# Residue replacements in a minibinder against an actinomycete receiver domain

A phenylalanine on a target helix marked one end of the binding site, which ran past a pair of arginines to a loop rich in aspartate. The target was a cyclic-phosphate processing Receiver domain-containing protein from Actinomycetes, and the binder was a helical miniprotein of 67 residues. Nothing was tested at the bench: the structures and all effects on binding were a model's predictions.

Target sequence: MKEDPAAPTPVILGIDDLRPLPRATRIARTSGEGIQLLQEHRDSFIDELWLDHDLGGDDSIMPVVTLMEEAAFNGRPFQIGTIFVHSANPIGAETVVRSLTRWNYQVRRAIA

Starting binder: SKIEKLKKWLNGIAEDILYFFPKEEEVVKEVKEIMEKIKKSKDIPELSEYGKRLYRILWKLLREARR

At the start, binder helix 1 placed K2, K5, L6 and W9 around target F73, D16 beside target R98 and R102, and F20 against the target helix bearing I91 and T95. From binder helix 3, Y55, W59 and L62 covered the surface around target M62 and T66, while R63 and R66 reached the acidic loop. Each step was made on the best design so far, called the parent, and compared with it. All replacements were in the binder.

1. D16P, in helix 1, reduced predicted binding. The aspartate had formed salt bridges with target R98 and R102, whereas proline only rested against target T95. Nearby contacts shifted too: binder F20 left T95, binder L58 met it, and binder F21 reached target I91. Loss of the charge pairing was a likely cost, and proline, which lacks a backbone amide hydrogen, may also have distorted the helix.

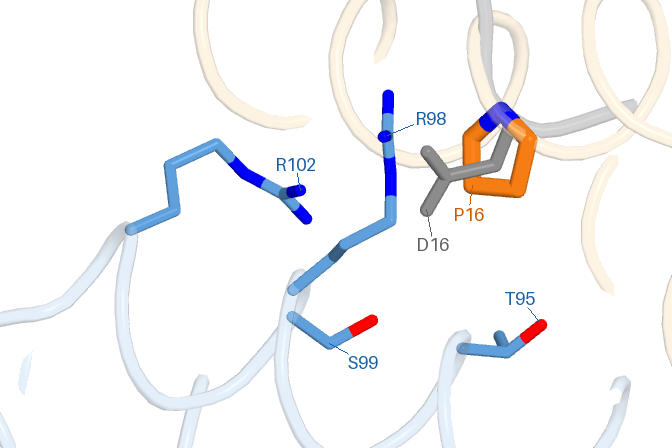
D16P beside target T95, R98, S99 and R102, with the old side chain in gray, the new one in orange and target residues in blue. These views use one predicted model apiece and draw its polar contacts as dashes; the discussion ignores those that don't recur across predictions.

2. With L58F in helix 3, predicted affinity was lower. Leucine had only grazed target M62 and T95. The phenylalanine made fuller contact with T95, but binder L62 lost its contact with target I91, suggesting that the larger ring displaced a useful neighbour one turn along the helix.

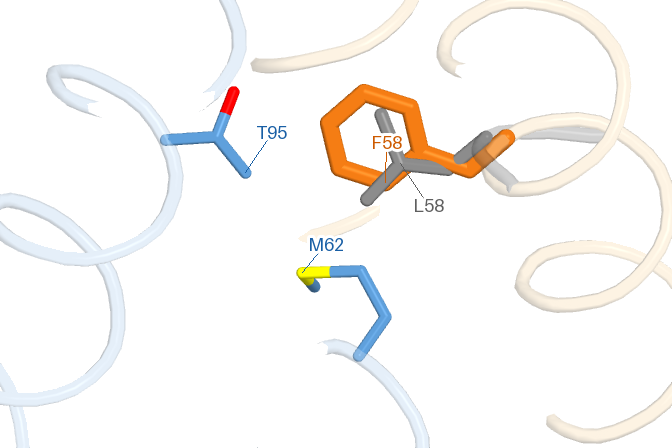
L58F with target M62 and T95.

3. R66Y, near the end of helix 3, lowered predicted affinity. Arginine had made a salt bridge with target D54 and hydrogen bonds to the backbone of target G57 and D59. Tyrosine lay against target D54 and N89 without those bonds. Their loss may have mattered, or the rigid ring may have fitted poorly among these loops.

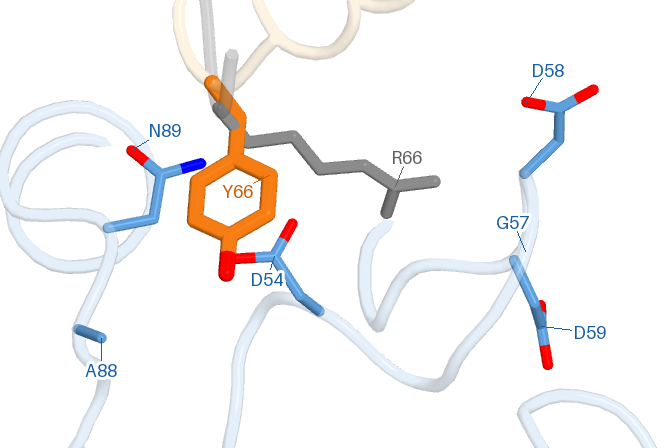
R66Y among target D54, G57, D58, D59 and N89.

4. Predicted binding was reduced by F20Q in helix 1. The phenyl ring had spanned target I91, E94, T95 and R98, and glutamine kept only I91. New contacts from binder Y19, F21 and L58, including a hydrogen bond from Y19 to target E94, did not compensate. The patch appeared to favor a broad ring, which can cover the carbon portions of even charged side chains.

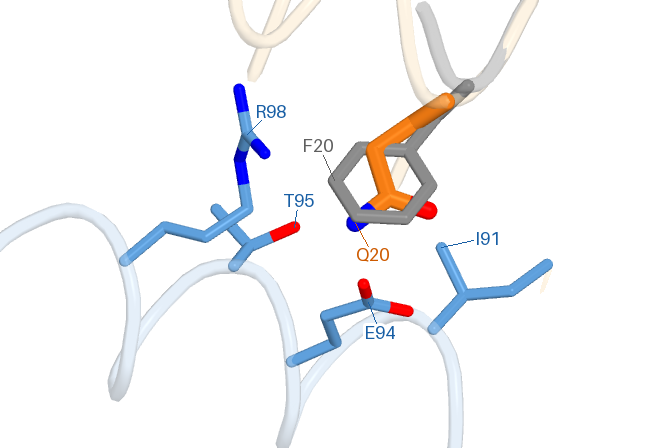
F20Q with target I91, E94, T95 and R98.

5. K5M, I13V and D16P together, all in helix 1, gave much lower predicted affinity. M5 stayed against target F73 but lost the lysine's hydrogen bond to its backbone, and V13 gave up a marginal contact with target R102. P16 again removed the salt bridges to target R98 and R102, although binder E15 now paired with R98. The drop exceeded that for D16P alone, but the extra cost could not be divided between the other two replacements.

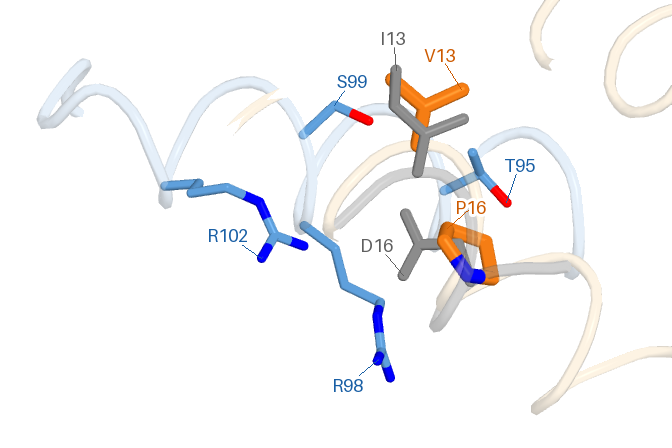
D16P and I13V near target T95, R98, S99 and R102.

6. K2R, L6M and Y19L together, all in helix 1, improved predicted binding, and this design became the parent. R2 kept the contact with target F73 and added a hydrogen bond to target N74. M6 lay against target F73 and L19 against target R98, as their predecessors had. The added bond or a closer nonpolar fit could have helped, but the step isolated none of the three.

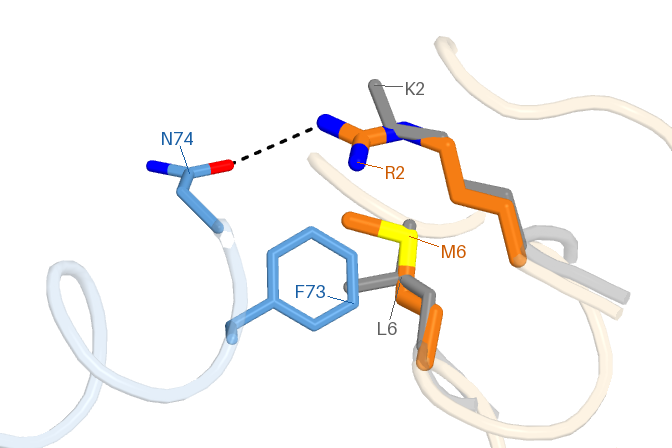
K2R and L6M with target F73 and N74.

7. The combination of F20H, F21Y and Y55V greatly reduced predicted binding. H20 retained target I91 and E94 but lost T95 and R98, while Y21, in the loop after helix 1, settled more closely on I91. In helix 3, the short valine lost the tyrosine's contact with target T66 and its hydrogen bond to target E69. Binder L62 also shifted from target T95 to H53. Two parts of the interface thinned at once, and either or both could have been responsible.

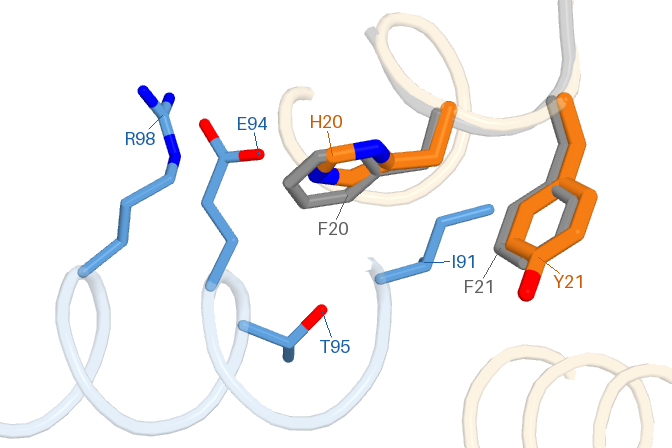
F20H and F21Y beside target I91, E94, T95 and R98.

8. After D16E, predicted affinity was far lower. The aspartate had paired with target R98 and R102, but the variant could not be placed reliably on the target, so its contacts were unknown. Glutamate has the same charge and one more methylene group. A tentative inference was that the arginine pair needed the carboxylate at a particular distance from the binder helix.

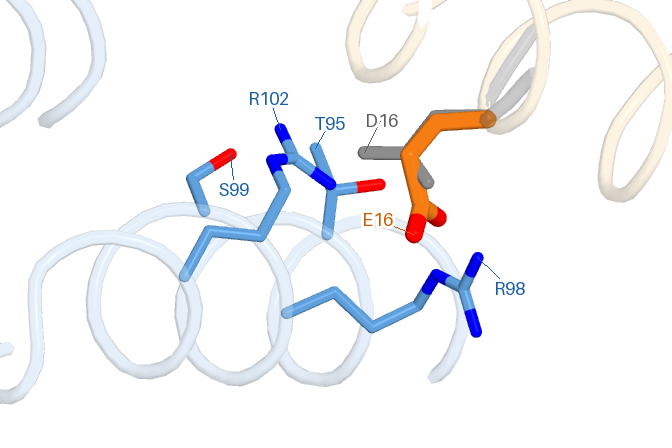
D16E, with the variant laid onto the parent's pose, near target T95, R98, S99 and R102.

9. I44M, in helix 3, gave higher predicted affinity and was carried forward. Isoleucine had made no consistent contact with the target, whereas methionine reached target F73. Its longer, unbranched side chain probably added nonpolar cover to a ring already contacted by binder helix 1. Methionine also suits helices better than isoleucine does, which may have contributed.

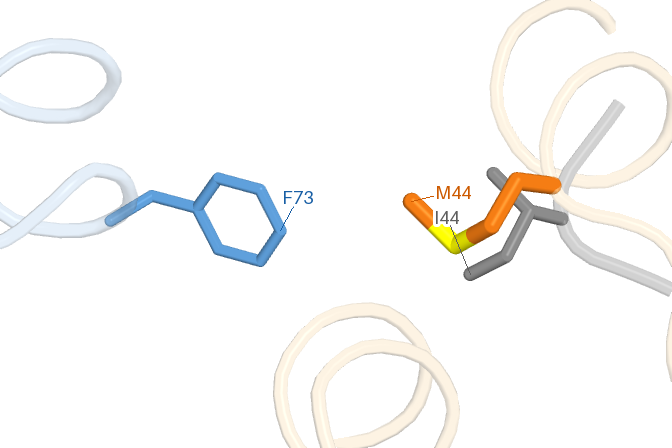
I44M with target F73.

10. The replacement L19Q reduced predicted binding. Leucine had lain against target R98, and glutamine formed a hydrogen bond to it instead. Nonpolar contact with the arginine seemed more valuable here, perhaps because a surface hydrogen bond must compete with water.

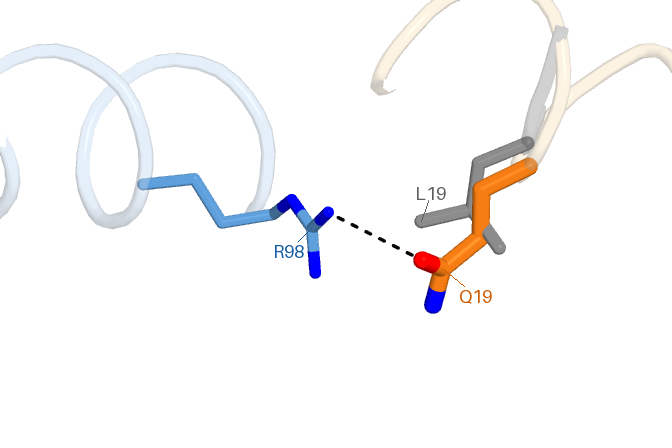
L19Q beside target R98.

11. Predicted binding improved with Y55R, which joined the parent. The tyrosine's hydrogen bond to target E69 gave way to contact between the arginine and target T66. Further along helix 3, binder R66 gained contact with target N89 and lost its salt bridge to target D54. A positive charge may have suited this acidic part of the target, but R55 showed no salt bridge, and the contacts did not clearly explain the gain.

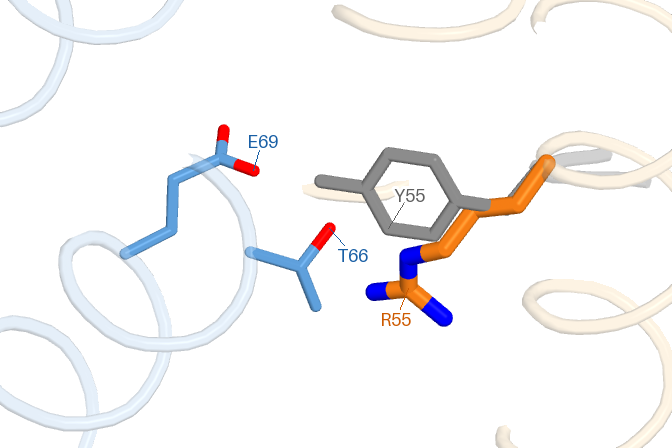
Y55R with target T66 and E69.

12. R66D left predicted binding essentially unchanged, and the parent was kept. In this parent, arginine touched target D54 and N89, bonded to the backbone of target G57 and paired with target D58. Aspartate lost these interactions and brought a like charge close to D54, so the contacts did not account for the tolerance. The arginine's bonds appeared dispensable here, hinting that the cost in step 3 came from the ring's fit or from the different parent.

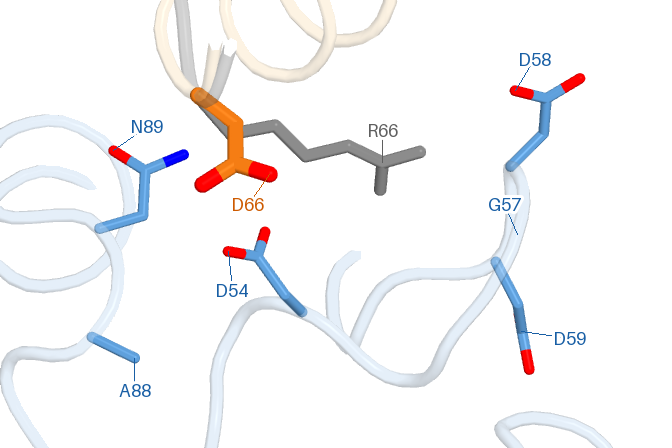
R66D among target D54, G57, D58, D59 and N89.

13. With R2I, K5L and R66D combined, predicted affinity stayed about level, and none was retained. I2 and L5 lost their predecessors' hydrogen bonds to target N74 and the F73 backbone, but both still touched F73, and L5 kept target W103. D66 lay against target D54 and N89 despite the charge mismatch with D54. Covering F73 seemed to matter more than the surrounding hydrogen bonds, although opposing effects could have cancelled.

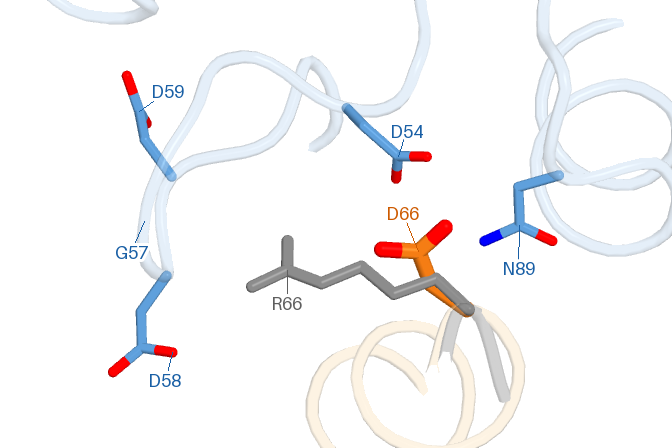
R66D with target D54, G57, D58, D59 and N89.

14. L19Y, a return to the starting residue, left predicted binding about the same, so L19 stayed. Both side chains rested on target R98. Taken with step 10, this suggested that either an aliphatic or an aromatic surface served, and that Y19L alone was unlikely to explain step 6.

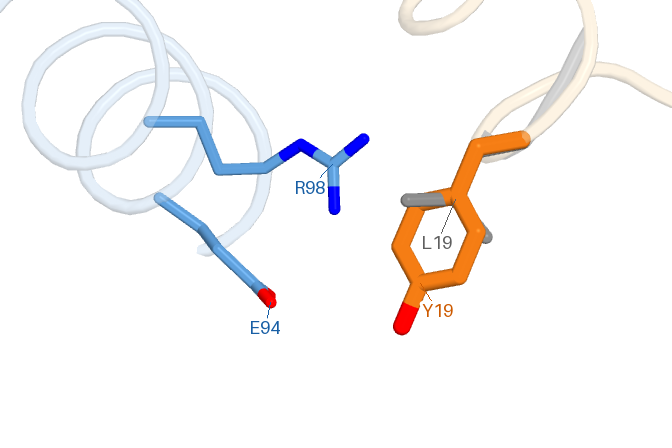
L19Y near target E94 and R98.

15. Predicted affinity was lower with L19F, L62E and R67Y. F19 remained against target R98, and the terminal position 67 had no lasting target contact before or after. L62 had nestled among target H53, M62, I91 and T95. Glutamate lost M62 and I91, instead making hydrogen bonds to H53 and T95 and a backbone hydrogen bond with target N89, which binder R66 no longer touched. Placing a charge in this partly nonpolar patch was a plausible cause, though L62E was not tested alone.

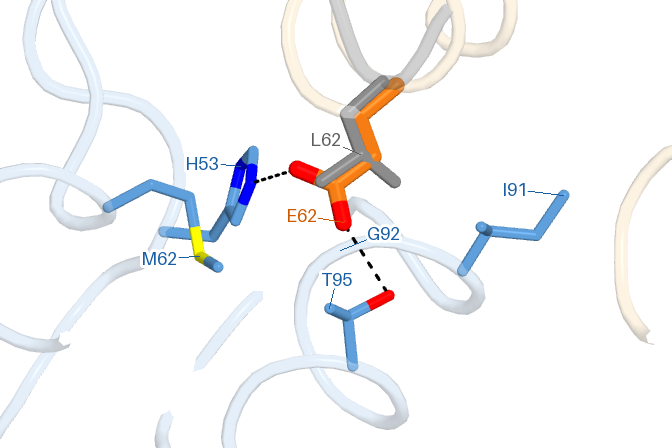
L62E among target H53, M62, I91, G92 and T95.

16. R2K restored the starting lysine with predicted binding essentially unchanged, and the parent kept R2. Lysine still lay against target F73 but made no hydrogen bond to target N74. As in step 13, that bond appeared to be worth little, which weakened it as an explanation for step 6.

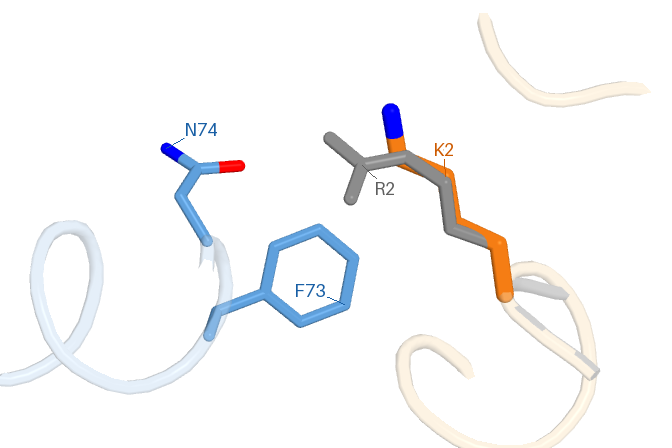
R2K with target F73 and N74.

17. R63H, in helix 3, made no appreciable difference to predicted affinity and was not adopted. Histidine preserved the contact with target D58 and added a hydrogen bond to it. Arginine had formed no salt bridge there, which may explain why its charge was not missed.

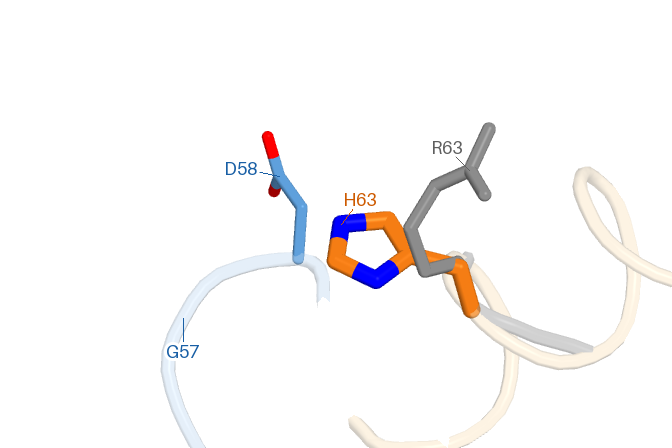
R63H beside target G57 and D58.

18. Predicted binding was about unchanged by M6F, so methionine remained. Both residues leaned on target F73, and pairing two aromatic rings offered no evident advantage over a flexible nonpolar chain.

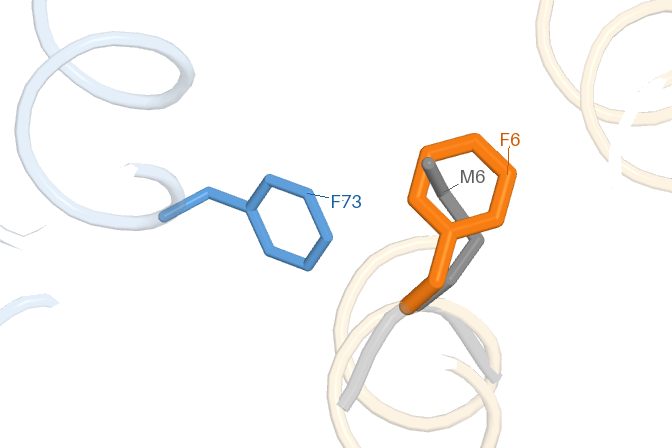
M6F with target F73.

19. With F20W, predicted affinity was similar to that of the parent, which was kept. Tryptophan covered target I91 and E94 and formed a hydrogen bond to target T95, but lacked the phenylalanine's contact with target R98. Set beside the glutamine and histidine variants, it supported a preference for a large, mostly nonpolar ring.

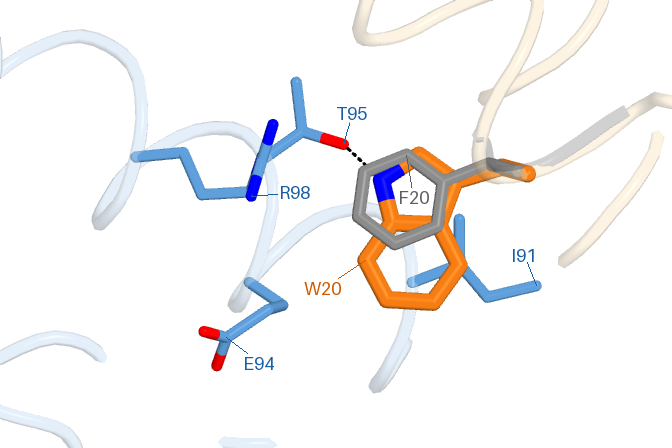
F20W with target I91, E94, T95 and R98.

The best design overall was the parent established in step 11, carrying K2R, L6M, Y19L, I44M and Y55R. Its predicted affinity was much higher than that of the starting binder, and its interface was modelled with confidence.

Final binder: SRIEKMKKWLNGIAEDILLFFPKEEEVVKEVKEIMEKIKKSKDMPELSEYGKRLRRILWKLLREARR

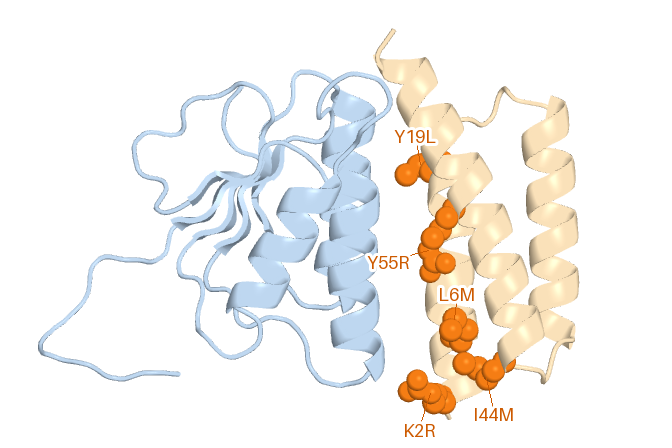
The whole final complex, with the target in pale blue, the binder in pale orange and side chains that differ from the start as orange spheres.

Against this target, the predictions favored an aspartate at binder position 16, facing target R98 and R102. Proline was costly there, and glutamate much more so. Nearby they favored phenylalanine or tryptophan at position 20, over target I91 and E94, and leucine or tyrosine at position 19, against target R98. Leucine was the preferred residue at positions 58 and 62, although the evidence for 62 came from a combined step.

Around target F73, the predictions favored side chains with ample nonpolar surface at binder positions 2, 5 and 6, with some freedom of identity. Methionine at 44 and arginine at 55 each improved predicted binding for less certain reasons, and the contact of M44 with F73 was not among those of the final model. Binder W9, against target E69, E70, F73 and W103, and binder W59, against target M62 and P63, featured in both the starting and final interfaces but were never varied.

The target's acidic loop was more permissive, accepting histidine at binder position 63 and aspartate at 66, though tyrosine at 66 was disfavored in the starting design. The predictions otherwise argued against disturbing binder D16, putting a bulky ring at 58, or trading nonpolar contact at 19, 20 and probably 62 for glutamine or glutamate, even when new hydrogen bonds appeared.